Client: The target is peptidyl-prolyl cis-trans isomerase C: MAKALARHILVKTEAEAEQLKKRLDKGEDFAVLAKKHSICPSAKRGGDLGEVRPGQMVRVIDQVIFKKPVRVVHGPVKSQFGYHLVQVFFRE

The starting minibinder is: MSEEERRRIRRRYERALRKMEERAAIVEALIRELESRELSEEEKEDYKHLMILKERLEALEAMREKPTEESVEGLNYLVFQATNHLRDILQ

Structure prediction before any mutation:
């Protein structure tokens, strides 16, 4: 059974997500930016999603979590809830 | 899309909606309780996210008559987020 440890930041607009992505690429702390800017409840935990299994997220995020290279911040990725920046620490 | 696919989507939507409705009752109770008093900064943040969850559920419930794969995915996402958020608040 597949599982992953991941975190994300969800914001309303693509412009916000792109600005945050640039800040992350420059070395700013993901958890700090998530706490300040994310509109997802995981913001309280620095964007930590904990353990994620296939099908628990919207498809576009699920594909990032289970298909894209680990440790790299991916995004912006659009969903029905806004724009996501996603990082996978580990998956099996 | 085939009729069989539509029936599968509706069944999955109804299952996900039932799970979310269980959490929604708790979300609503917490919203009412938090609205009745002064809030710490942490509680203000908790309240903000509870209101967002409520708003997203209402939008997805509007799709009840014609469920889509996207609405099922949205409900599953909300169930996941609500479960974790409620655990964080109520623990």
């Amino acid at each position: 059974m597949a599982k992953a440890l991941a975190r994300h930041i969800l914001v309303k607009t693509e412009a916000e997500a792109e600005q945050l992505k640039k800040r992350l690429d420059k070395g700013e702390d993901f958890a700090v930016l998530a706490k300040k800017h994310s509109i997802c409840p995981s913001a309280k935990r620095g964007g930590d999603l904990g353990e994620v299994r296939p099908g628990q997220m919207v498809r576009v995020i699920d594909q990032v979590i289970f298909k894209k290279p680990v440790r790299v911040v991916h995004g912006p990725v659009k969903s029905q809830f806004g724009y996501h920046l996603v990082q996978v620490f580990f998956r099996e | 899309m085939s009729e069989e696919e539509r029936r599968r989507i509706r069944r999955r939507y109804e299952r996900a909606l039932r799970k979310m409705e269980e959490r929604a009752a708790i979300v609503e109770a917490l919203i009412r309780e938090l609205e009745s008093r002064e809030l710490s900064e942490e509680e203000k943040e908790d309240y903000k996210h509870l209101m967002i969850l409520k708003e997203r559920l209402e939008a997805l419930e509007a799709m009840r008559e014609k469920p889509t794969e996207e609405s099922v995915e949205g409900l599953n996402y909300l169930v996941f987020q609500a479960t974790n958020h409620l655990r964080d608040i109520l623990q």

Consultant: All structures and binding changes here are computed predictions, not laboratory measurements.

Client: Would L to Y at position 53 hurt the binder's grip?

Consultant: Yes, it is predicted to weaken binding. L53, in the second helix, rests against the target's P41. With tyrosine there is no reliable bound arrangement, perhaps because the ring is too bulky here.

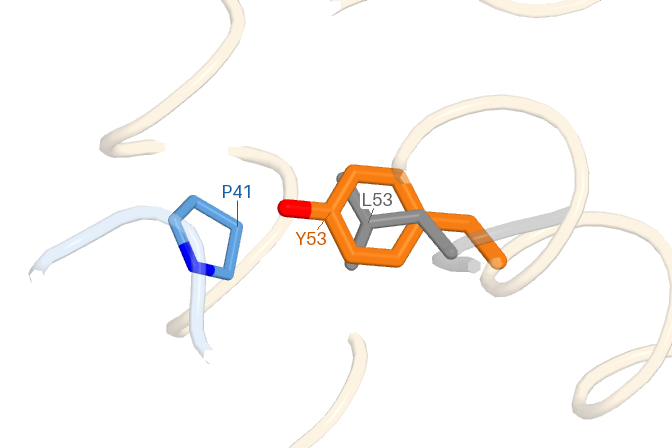
L to Y at position 53 near target P41, with the old side chain gray, the new one orange and target residues blue. In every panel, a dashed line is a polar contact in that particular model; the text follows the consensus of the predictions, so the two can differ.

Client: Does G to D at position 74 improve on the working design?

Consultant: No, predicted binding declines. G74, in the third helix, only grazes target V58, Q80 and F81. The variant's placement is uncertain, but aspartate may crowd a charge against a largely nonpolar patch.

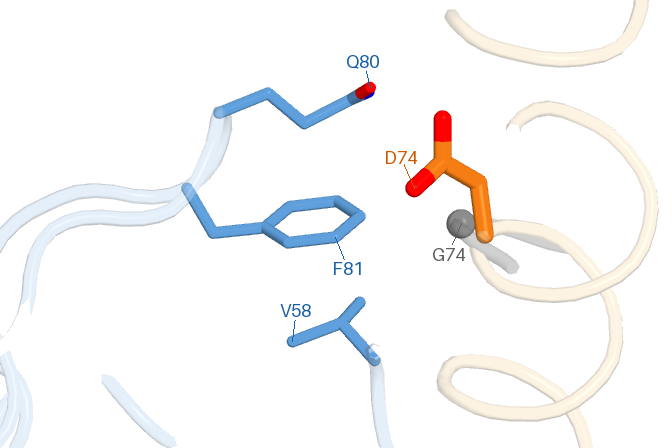
G to D at position 74, with target V58, Q80 and F81.

Client: Would the design with Y to S at position 77 bind less well?

Consultant: Yes, less well, as modelled. Y77 lies against target H8, M57, V58 and F81. Serine yields no dependable complex and is probably too small to fill the ring's place.

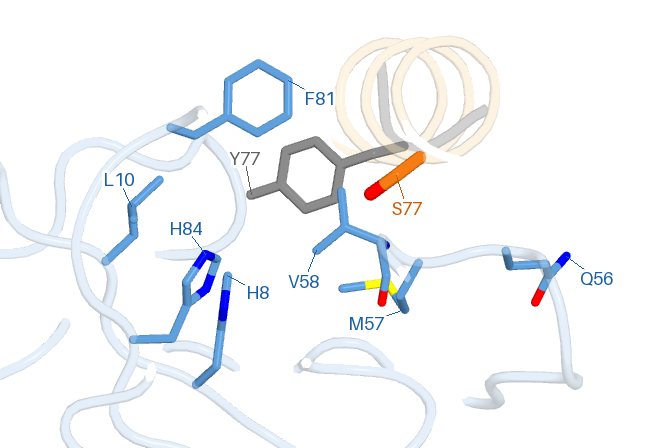
Y to S at position 77, overlaid on the earlier pose, near target H8, M57, V58 and F81.

Client: Is binding better with F to Y at position 80?

Consultant: No, it is predicted to be worse. F80 nestles against target L49, Q56 and M57. Tyrosine leaves the binding mode unresolved, possibly because its hydroxyl is costly to bury there.

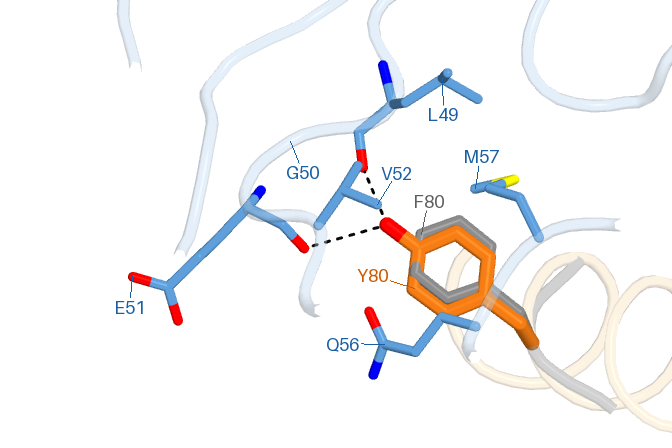
F to Y at position 80, near target L49, Q56 and M57.

Client: Is E to N at position 70 favourable or unfavourable?

Consultant: Unfavourable, by prediction. E70 leans on target Q80 and hydrogen-bonds to it through the binder's backbone. The variant cannot be placed with confidence; the shorter asparagine might lose that packing.

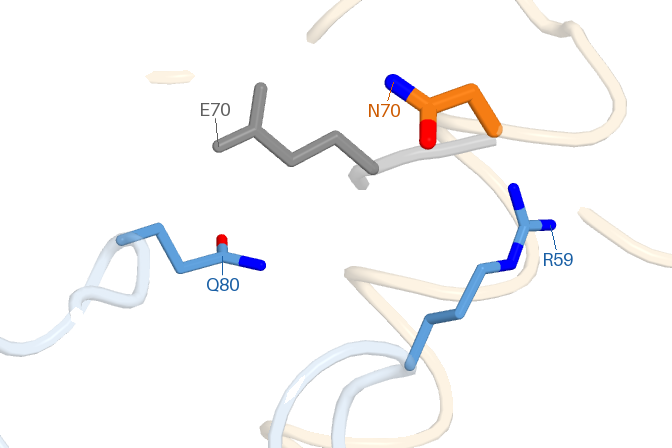
E to N at position 70, overlaid on the earlier pose, with target R59 and Q80.

Client: Good or bad for binding: D to A at position 88?

Consultant: Neither, as computed. D88 packs and forms a salt bridge with target R45, whereas alanine merely brushes target K44 and R45. The bridge appears dispensable, though the working design keeps D88.

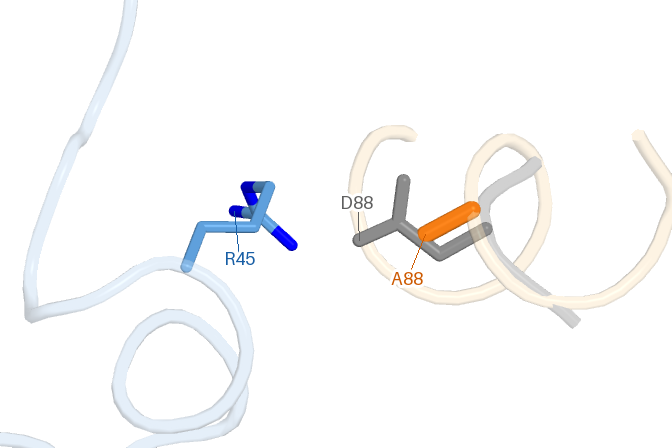
D to A at position 88, with target R45.

Client: Would R to V at position 56 hurt the grip?

Consultant: Yes, weaker binding is expected. R56 reaches from the second helix to target F81. Valine gives no trustworthy pose, suggesting that this design depends on the longer side chain.

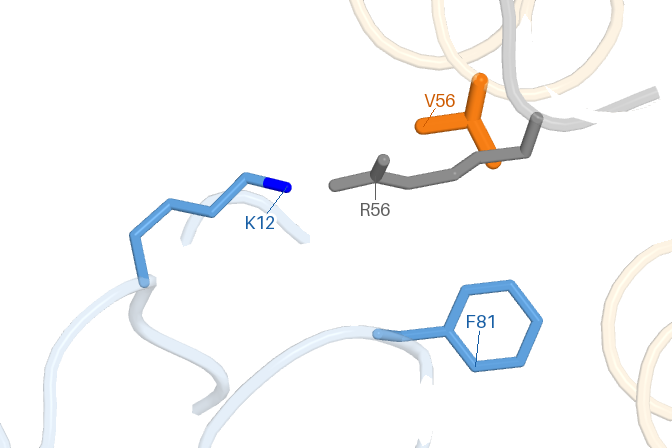
R to V at position 56, with target K12 and F81.

Client: Does Q to Y at position 81 improve binding?

Consultant: No, modelled binding declines. Q81 sits against target C40. With tyrosine the binder's position becomes uncertain, and the ring may simply be too large for the space.

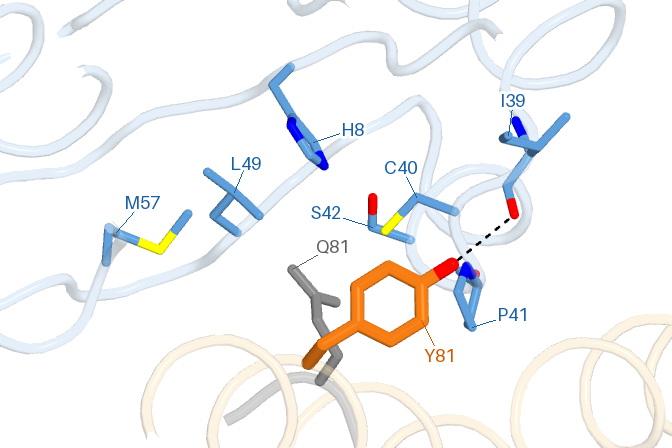
Q to Y at position 81, near target H8, C40 and P41.

Client: Would the design with D to Q at position 46 bind less well?

Consultant: Yes, that is the prediction. D46 forms a salt bridge with target K44. Neutral glutamine cannot supply that charge pairing, which may be why no convincing complex emerges.

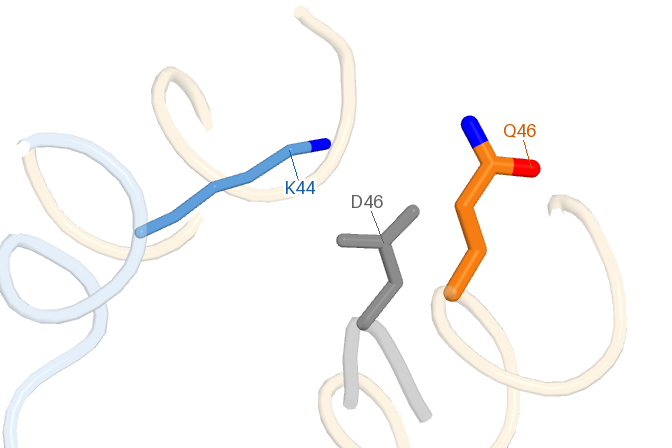
D to Q at position 46, overlaid on the earlier pose, with target K44.

Client: Is binding better with H to F at position 85?

Consultant: Yes, it is predicted to be far better. H85 touches target P41, while phenylalanine also reaches target K44. Binder I89 now meets K44 too, although binder E42 stops packing there and binder H49 leaves target C40. The nonpolar ring plausibly suits proline and lysine's hydrocarbon stem. F85 enters the working design.

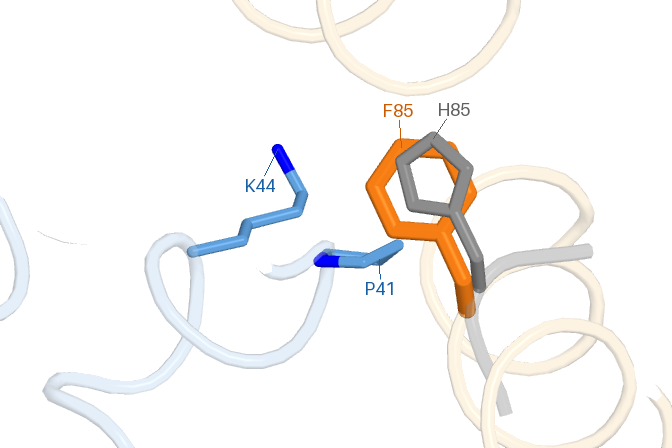
H to F at position 85, with target P41 and K44.

Client: Is Q to I at position 81 favourable or unfavourable?

Consultant: Strongly favourable, as modelled. Q81 by now touches target C40 and P41, and isoleucine keeps both. Binder N84 gains a hydrogen bond to the backbone of target L49, while binder E69 loses its salt bridge to target R59. Given the tyrosine result, this spot seems to prefer a compact hydrophobic group. I81 is carried forward.

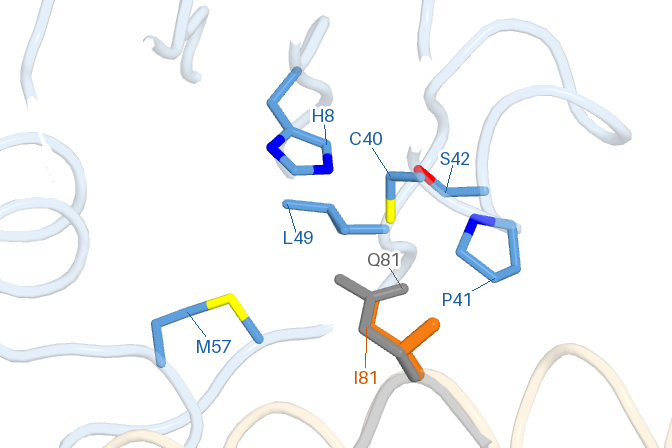
Q to I at position 81, near target C40, P41 and L49.

Client: Good or bad for binding: Y to F at position 77?

Consultant: Neither, by prediction. Both rings contact target H8, M57 and F81, and phenylalanine adds V58. Taken with serine, this suggests that the ring matters more than the hydroxyl. Y77 stays.

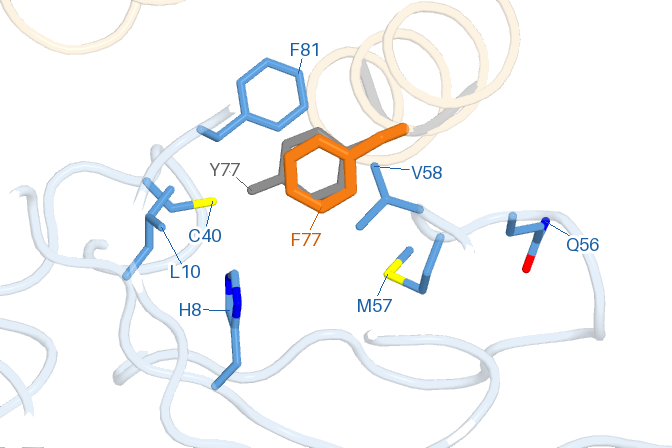
Y to F at position 77, near target H8, M57, V58 and F81.

Client: Would F to D at position 85 hurt the grip?

Consultant: Yes, computed binding weakens greatly. Aspartate still touches target P41, but both it and binder I89 lose contact with target K44. Nonpolar coverage apparently serves that lysine better than an opposite charge at this position. F85 stays.

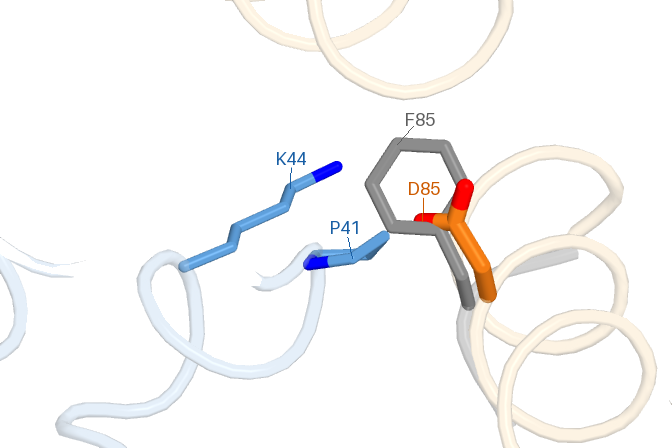
F to D at position 85, with target P41 and K44.

Client: Does I to T at position 52 improve on the working design?

Consultant: No, predicted binding is on a par. Either residue only skims target I39, so there is probably little to gain or lose. I52 remains.

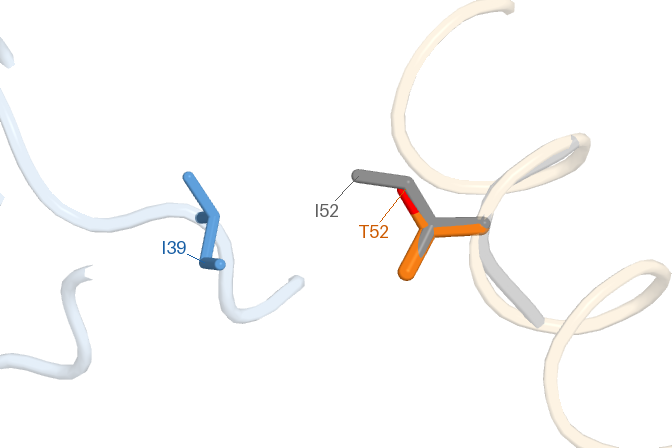
I to T at position 52, with target I39.

Client: Would the design with E to D at position 42 bind less well?

Consultant: No, it is expected to bind about as well. E42 forms a salt bridge with target K44, while the shorter aspartate makes no lasting contact. Binder D46 may provide enough charge pairing. E42 is retained.

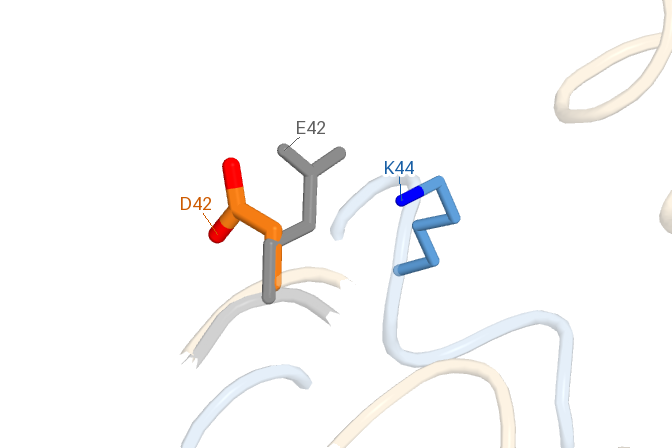
E to D at position 42, with target K44.

Client: Does the current working design bind better with R to V at position 56?

Consultant: No, about the same, as modelled. Valine, like arginine, contacts target F81. The same substitution is harmful in the starting design, so F85 and I81 may now anchor the binder enough to tolerate it. Valine is not adopted.

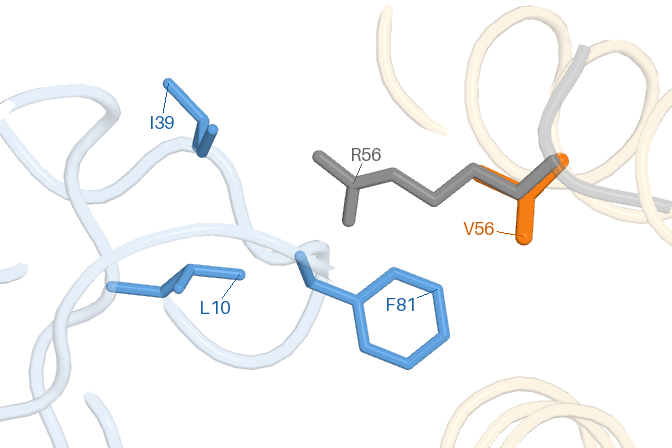
R to V at position 56, with target L10, I39 and F81.

Client: Is R to W at position 56 favourable or unfavourable?

Consultant: Favourable, by prediction. Tryptophan keeps arginine's contact with target F81 and extends to target L10, C40 and P41. Its broad ring likely covers nonpolar surface that arginine and valine miss. W56 joins the working design.

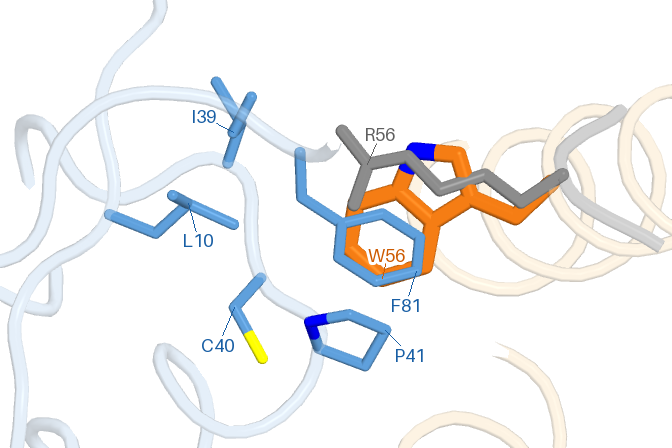
R to W at position 56, near target L10, C40, P41 and F81.

Client: Good or bad for binding: R to G at position 87?

Consultant: Neither good nor bad, as computed. Both residues lack a persistent target contact. Glycine can destabilize a helix, but no binding penalty is predicted here. R87 stays.

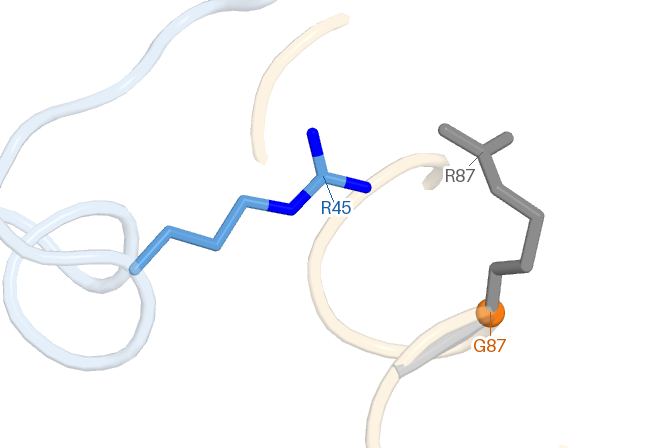
R to G at position 87, with target R45.

Client: Which design comes out best overall?

Consultant: The one combining W56, I81 and F85, which has a confidently modelled interface and far better predicted binding than the start: MSEEERRRIRRRYERALRKMEERAAIVEALIRELESRELSEEEKEDYKHLMILKEWLEALEAMREKPTEESVEGLNYLVFIATNFLRDILQ

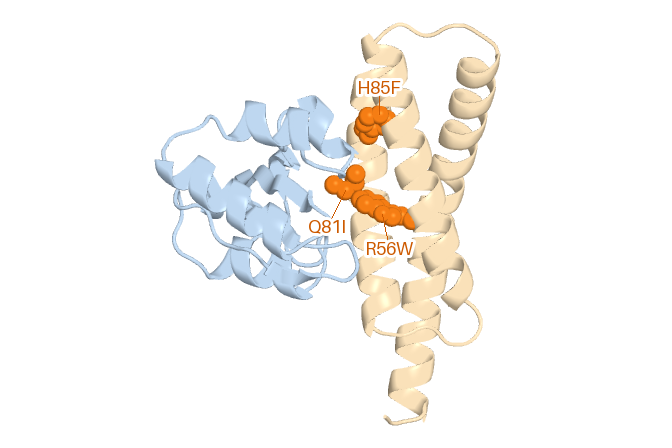
The final complex, with the target pale blue, the binder pale orange and side chains differing from the start as orange spheres.

Client: What does this target want from a binder?

Consultant: The predictions favor hydrophobic coverage around target C40 and P41: a broad aromatic at binder position 56, a compact branched side chain at 81, and phenylalanine at 85, reaching target K44. They also favor an aromatic ring at 77 and phenylalanine at 80, both against target M57, and keeping binder L53, E70, G74 and the D46 salt bridge. Binder positions 42, 52, 87 and 88 tolerate the substitutions tried.

They disfavor tyrosine at 53, 80 or 81, aspartate at 74 or 85, and shrinking 77 to serine. Added bulk appears to help only where the target has room and a nonpolar surface to meet it.